# A minibinder against a sorbose-specific EIIB component

The target is the PTS system sorbose-specific EIIB component from Anaerolineaceae.

Target sequence: MIQLVRCDDRLIHGQCVVRVISDFGIGHIVVCDDFVAGNAVLKNVFLLAAPSGIKTEILSVEQAAARMDALQSEAANVLILVRSPETALSLYLAAPQLKKELNIGPMSNRPNAKKATMYCSLTKDEAVAVHQLAFLGVRVYFNQVISQKAVEWAEIEQQFK

Starting minibinder: MASYLERRIRQLARVIRELAELLATMPPGSDEARLISDILAHFYRKLVRAIREFREERRRRRQ

The predicted pose of the binder on its target:
């Protein structure tokens, strides 16, 4: 079953990924990213960075959407990792049966990014994608690990008008 | 023969070289360049740690 859909701009090598795997009992990681999936060198590098003992796959948005029913019915607990809210939006549009819940973990500070939480900054385009996810009925919440109090998008969305 | 740490250092160096070559083909400041830079930095930190461990192991063996 898909236990978590998480946005982390470092994908599989994010600081909290090991904690997230443990907290959700993850047995299967799907990295959903068109750029990494389409580049053989990057795909191999990201697989090398993956935690040992956990099945890890790198799929395009199209590939993940095509497999969504199988991923949802899988016995293992599945983590879907995307690098941005824009990628998450593409995935929800391509696979509307996906659970309507997105965790946003770390998003680094960048030029033209505005701080959303202590560990997350969003560009204008990323905030637009989060607004659109919320319009589709996706619950968007921010924390790095389950033990942290979540910040709901509804609490902070006015800052990103 | 070659130690685990020596083999690990060689493998990490190869990964870093491949990532650096790929990064050089990306538009500067692109999201793609940022993603490659981030994972390159991840492997670079692993390499530094492995080199430090190798030097500490050699120092202990001399005593």
């Amino acid at each position: 079953m898909i236990q978590l859909v998480r946005c982390d701009d470092r994908l599989i090598h994010g600081q909290c990924v090991v904690r997230v795997i443990s907290d959700f009992g993850i047995g299967h990681i799907v990295v959903c990213d068109d750029f990494v999936a389409g580049n053989a060198v990057l795909k191999n590098v990201f697989l090398l960075a993956a935690p040992s003992g956990i099945k890890t796959e790198i799929l395009s948005v199209e590939q993940a959407a095509a497999r969504m029913d199988a991923l949802q019915s899988e016995a293992a607990n599945v983590l879907i990792l995307v690098r941005s809210p824009e990628t998450a939006l593409s995935l929800y549009l391509a696979a509307p049966q996906l659970k309507k819940e997105l965790n946003i973990g770390p998003m680094s500070n960048r030029p033209n990014a505005k701080k959303a939480t202590m560990y997350c900054s969003l560009t204008k385009d990323e905030a637009v994608a989060v607004h659109q996810l919320a319009f589709l009925g996706v619950r968007v919440y921010f924390n790095q690990v389950i033990s942290q109090k979540a910040v709901e998008w509804a609490e902070i969305e006015q800052q990103f008008k | 023969m070659a130690s685990y740490l020596e083999r690990r250092i060689r493998q990490l160096a190869r990964v870093i070289r491949e990532l650096a070559e790929l990064l050089a083909t990306m538009p500067p400041g692109s999201d793609e360049a940022r993603l490659i830079s981030d994972i390159l930095a991840h492997f670079y930190r692993k390499l530094v740690r492995a080199i430090r461990e190798f030097r500490e192991e050699r120092r202990r063996r001399r005593q």

Nothing here was measured: the structures and all effects on binding are predictions.

## Helix 2 and the target's nonpolar face

The first design makes the replacement Leu35→Phe in binder helix 2, where the leucine rests against the target's Phe35, Phe46 and Arg83. Computed binding is essentially unchanged. The ring adds target Leu11 and Val36, but binder Ile39 loses target Val45, so gains and losses may cancel. The starting sequence remains the parent, the best design so far and the basis for the next.

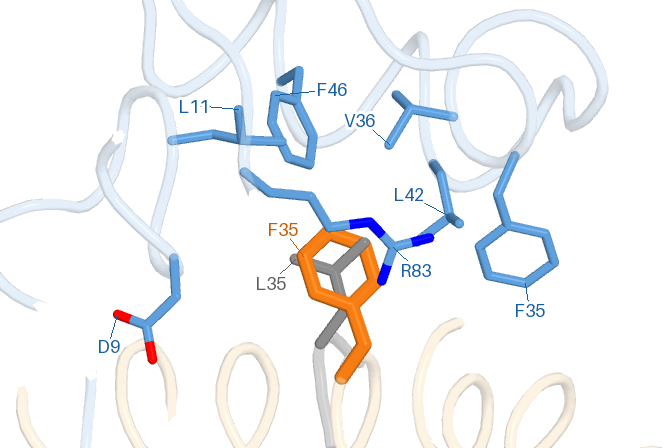
Leu35→Phe near target Phe35, Phe46 and Arg83, with the old side chain gray, the new one orange and target residues blue. Only one of the repeated predictions is pictured each time, with dashes for its possible hydrogen bonds; a bond that most other predictions lack is treated as absent in the text.

Phe43→Thr changes a binder residue that lies on target Val45 and Ala49. Computed binding holds level, and the parent stays. Threonine finds no lasting partner, which suggests that the ring's contacts are dispensable.

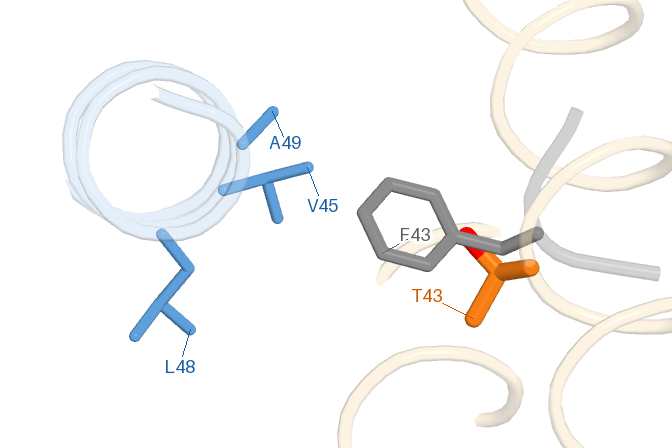
Phe43→Thr beside target Val45, Leu48 and Ala49.

## Position 22 on helix 1

Binder Leu22 touches target Leu42, and the next design tries Leu22→Asp. Computed binding drops steeply, and the design is set aside. No reliable complex emerges, probably because a carboxylate is costly to strip of water against a nonpolar surface.

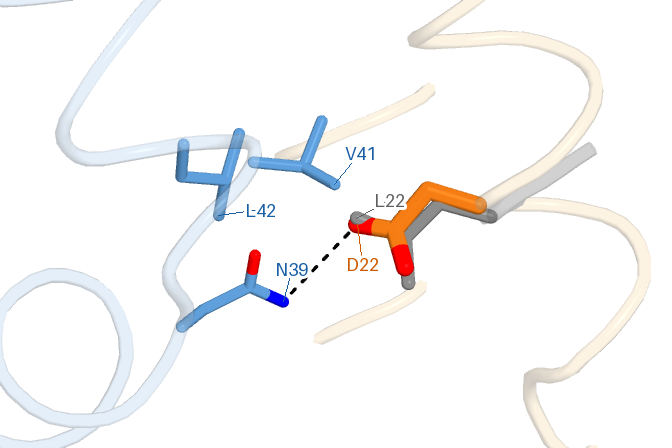
Leu22→Asp near target Asn39, Val41 and Leu42.

Leu22→Met changes the same contact with target Leu42. Computed binding goes up, and this design becomes the parent. Methionine keeps Leu42 and also reaches target Val41; its longer, flexible chain seems to cover more of the patch while staying nonpolar.

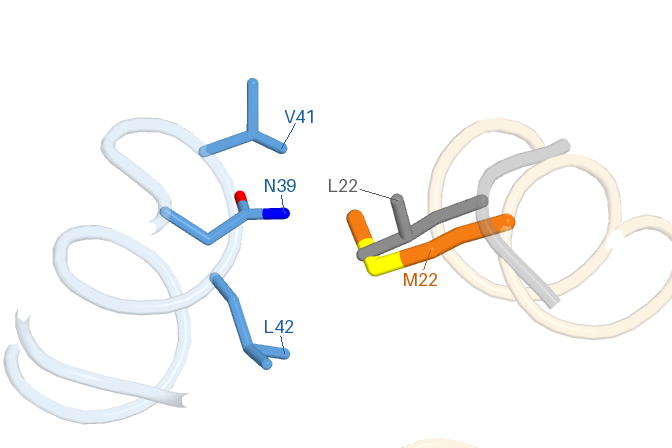
Leu22→Met near target Asn39, Val41 and Leu42.

## Helix 2 along the target's Phe35, Arg83 and His13

Asp31→Val and Glu32→Phe come together. Binder Asp31 only grazes target Arg83, whereas Glu32 forms a salt bridge with it and leans on target Phe35. The pair is expected to hurt badly, so the Met22 parent stays. The binder has no dependable placement, plausibly for want of acidic groups beside the arginine.

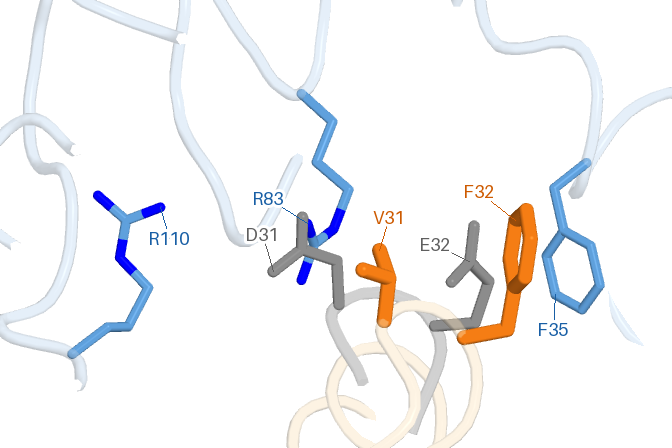
Asp31→Val and Glu32→Phe near target Phe35, Arg83 and Arg110.

The next design combines Arg34→Gln with Ile36→Thr, where the binder's arginine lies against target Arg110 and its isoleucine against target Phe35 and Leu42. Computed binding falls sharply, and neither is kept. The model cannot settle on a complex. A hydroxyl against those nonpolar residues may be costly, though its effect cannot be separated from losing the arginine.

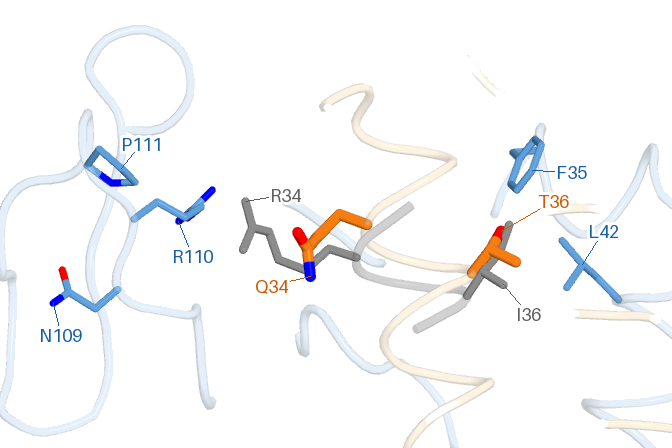
Arg34→Gln and Ile36→Thr near target Phe35, Leu42 and Arg110.

Ile39→His alters a binder residue seated among target His13, Val45 and Phe46. It is expected to hurt greatly and is dropped. Histidine hydrogen-bonds to His13 and keeps Phe46 but leaves Val45. That bond perhaps fails to repay the burial of a polar ring.

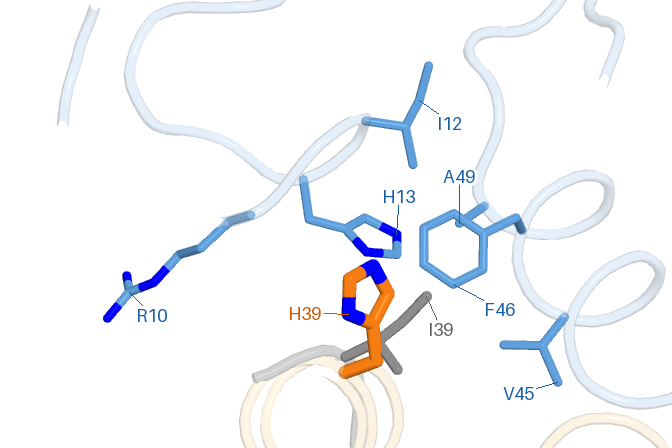
Ile39→His among target His13, Val45 and Phe46.

Asp31→Gln with Glu32→Trp returns to the binder's acidic pair by target Arg83 and Phe35. Computed binding goes far down, leaving the parent in place. Glutamine hydrogen-bonds to Arg83, and tryptophan spreads onto target Asp33, Val36 and Leu42. However, the salt bridge is gone and binder Leu35 loses target Leu11 and Phe46, so the new surface apparently comes at the expense of better interactions.

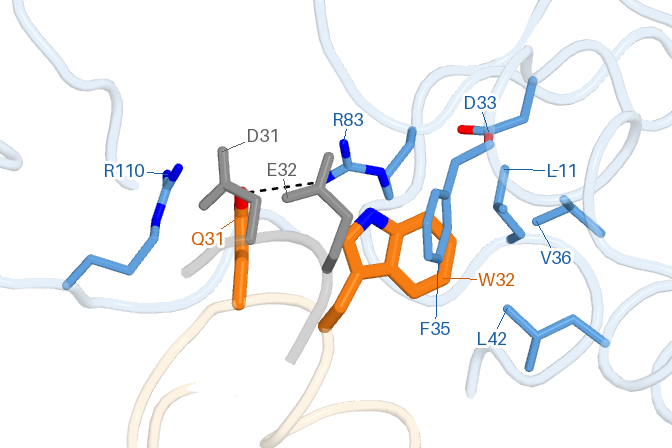
Asp31→Gln and Glu32→Trp near target Phe35, Val36 and Arg83.

In the parent, binder Leu35 sits among target Leu11, Phe35, Phe46 and Arg83, while binder Asp38 makes a salt bridge to target Arg10. Replacing both, Leu35→Tyr and Asp38→Thr, is expected to hurt severely, and the parent stands. No trustworthy arrangement is found; crowding at 35 and the missing charge at 38 could each contribute.

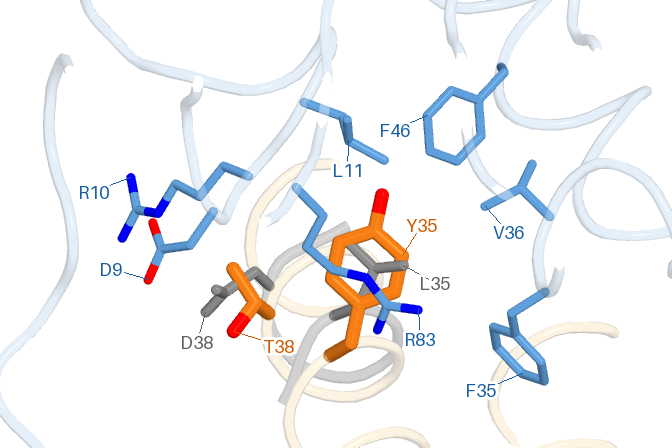
Leu35→Tyr and Asp38→Thr near target Arg10, Phe35 and Phe46.

Leu35→Phe is now tried in that same pocket with Met22 present. This time computed binding goes down a long way, and the design is discarded. The ring touches the same residues as before, but binder Glu32 loses its salt bridge to target Arg83, Asp38 stops packing on target Arg10, and Ile39 leaves target Val45. The bulkier residue may displace its neighbours, and a replacement tolerated in one parent need not be tolerated in another.

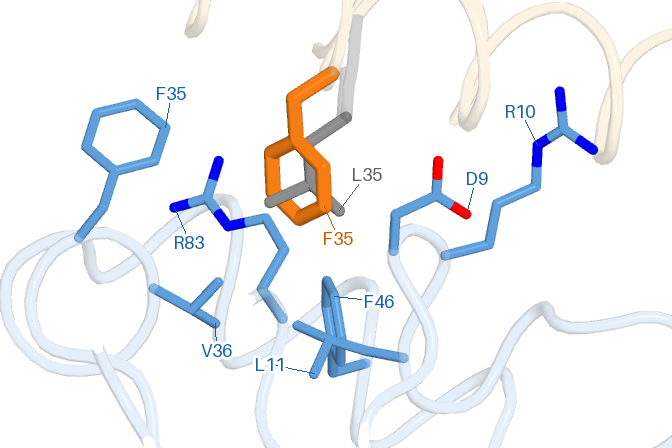
Leu35→Phe among target Leu11, Phe35, Phe46 and Arg83.

Ile39→Tyr revisits the binder's contact with target His13, Val45 and Phe46. Computed binding stays about where it was, so isoleucine is retained. Tyrosine also gives up Val45, but it reaches target Ala49 and hydrogen-bonds to the backbone of target Arg10, Ile12 and His13. Its greater reach seems to buy compensation that histidine lacks.

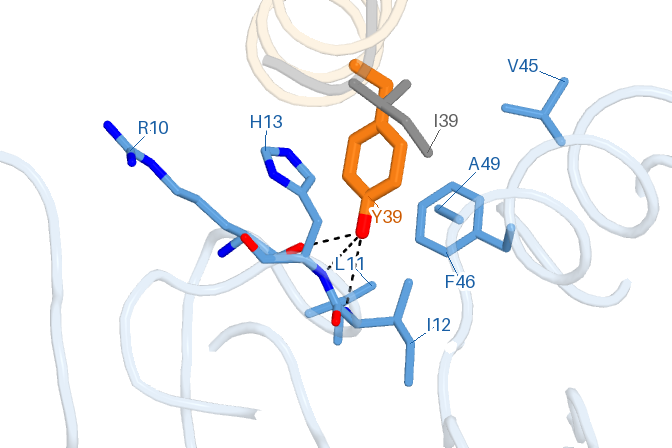
Ile39→Tyr near target Arg10, Ile12, His13 and Phe46.

Asp31→Lys and Asp38→Glu change the binder's glancing contact with target Arg83 and its salt bridge to target Arg10. Together they are expected to hurt substantially and are not adopted. Glutamate keeps the Arg10 bridge and lysine pairs with target Glu86, yet binder Glu32 loses its bridge to Arg83, and packing on target Val45 and Phe46 thins. The new charge pair may pull the helix off its seat.

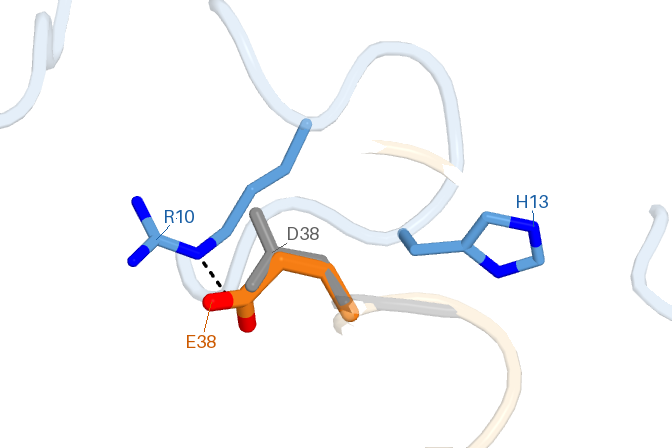
Asp38→Glu beside target Arg10 and His13.

Next comes Leu35→Tyr alone, in the pocket lined by target Leu11, Phe35, Phe46 and Arg83. Computed binding plunges, and leucine stays. Again there is no convincing complex, so tyrosine does this even with binder Asp38 intact. A large ring bearing a hydroxyl probably fits this mostly nonpolar pocket poorly.

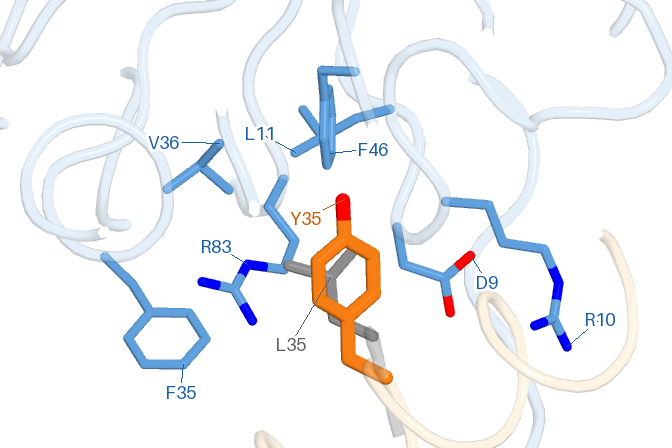
Leu35→Tyr among target Leu11, Phe35, Phe46 and Arg83.

Leu35→Met with Ile39→Val changes that pocket residue and its binder neighbour on target His13, Val45 and Phe46. The combination is expected to hurt a great deal and is left behind. Methionine touches only target Phe35 and Val36, and the shorter valine misses Val45. Both are nonpolar, so shape is the likely issue, though either could be responsible.

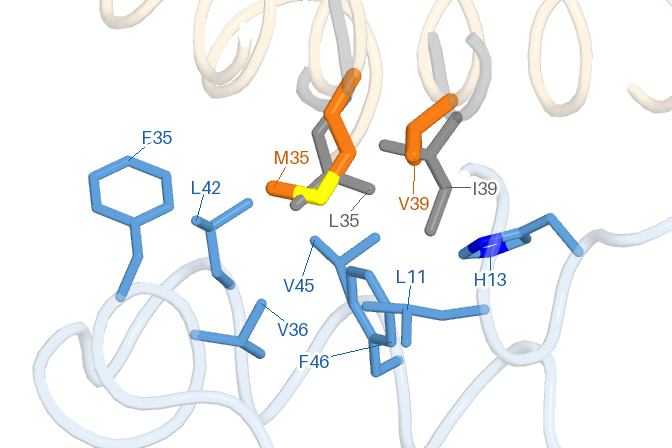
Leu35→Met and Ile39→Val near target Phe35, Val45 and Phe46.

## The loop and the edges of the interface

Met26→Ala and Arg34→Val replace a binder loop residue on target Phe35 and a helix 2 residue on target Arg110. Computed binding goes down heavily, so the parent is unchanged. Neither smaller side chain holds a contact, and valine is also a poor helix former, which may add to the cost.

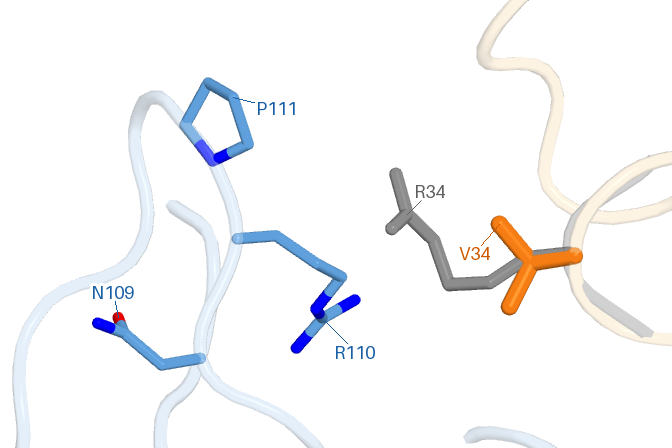
Arg34→Val beside target Asn109, Arg110 and Pro111.

Asp31→Ser acts alone on the binder residue that skims target Arg83. It is expected to hurt, though less drastically, and is not carried forward. Serine gains a hydrogen bond to Arg83, while binder His42 loses target His13. Negative charge near the arginine may matter even without close contact.

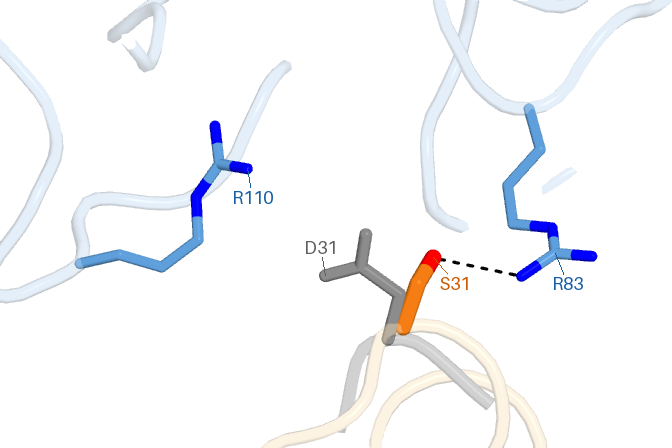
Asp31→Ser near target Arg83 and Arg110.

On helix 1, Leu19→Phe enlarges a binder residue that meets target Val45. Computed binding suffers a large fall, and the leucine is kept. The prediction gives no firm placement, perhaps because the ring has too little room between the helices.

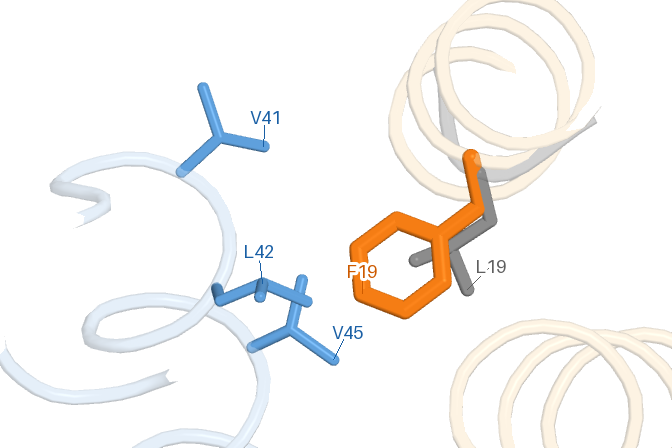
Leu19→Phe near target Val41, Leu42 and Val45.

Asp31→Glu and Arg34→Pro alter the binder residues by target Arg83 and Arg110. This design is expected to hurt considerably and is passed over. Glutamate still only brushes Arg83, and proline has no stable partner. Losing the Arg110 contact or distorting helix 2 with proline could explain it, though glutamate is not tested alone.

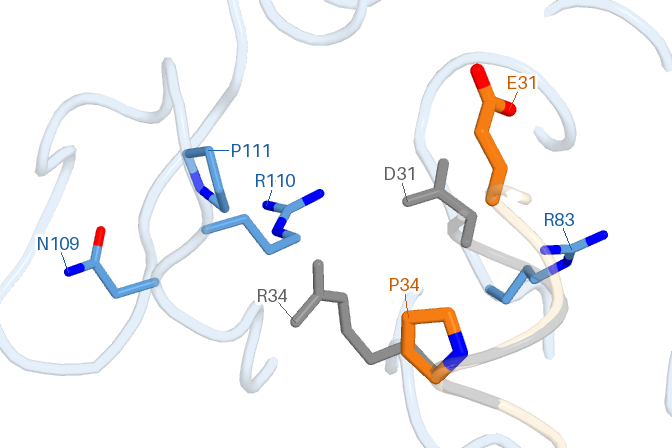
Asp31→Glu and Arg34→Pro near target Arg83 and Arg110.

Glu18→Lys and Ile36→Val change a binder residue that scarcely reaches target Val41 and one that rests on target Phe35 and Leu42. Computed binding goes up, making this the new parent. Lysine lies against Val41, presumably through its hydrocarbon stem, and valine keeps both of isoleucine's partners. Neither is tested separately, so the gain belongs to the pair.

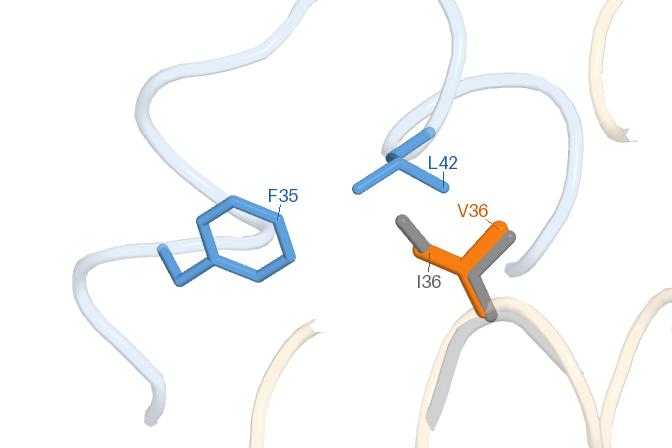
Ile36→Val against target Phe35 and Leu42.

## The complex as a whole

The best design carries Glu18→Lys, Leu22→Met and Ile36→Val. Its computed binding is far above that of the start, and its interface is predicted with confidence.

Final sequence: MASYLERRIRQLARVIRKLAEMLATMPPGSDEARLVSDILAHFYRKLVRAIREFREERRRRRQ

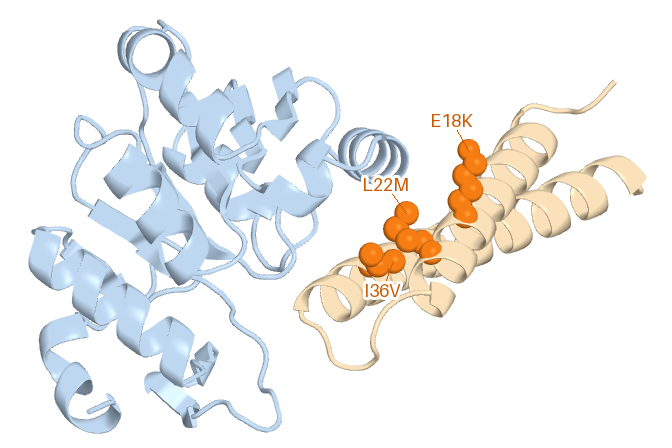
The final complex, with the target pale blue, the binder pale orange and the side chains that differ from the start as orange spheres.

The predictions favor closely fitted nonpolar side chains over the target's Phe35, Val41, Leu42, Val45 and Phe46. On the binder, that means leucine at 19 and 35, methionine at 22, a branched aliphatic residue at 36 and isoleucine at 39, where tyrosine does about as well. Lys18 is favored in combination with Val36, while position 43 tolerates a smaller residue.

Around this core, the predictions favor keeping binder Asp31 and Glu32 near target Arg83, Asp38 on target Arg10, Met26 on target Phe35 and Arg34 on target Arg110, although only Asp31 is tested alone. They argue against aspartate at 22, histidine at 39, aromatic rings at 19 and 35, and new contacts gained at the cost of the Arg83 salt bridge.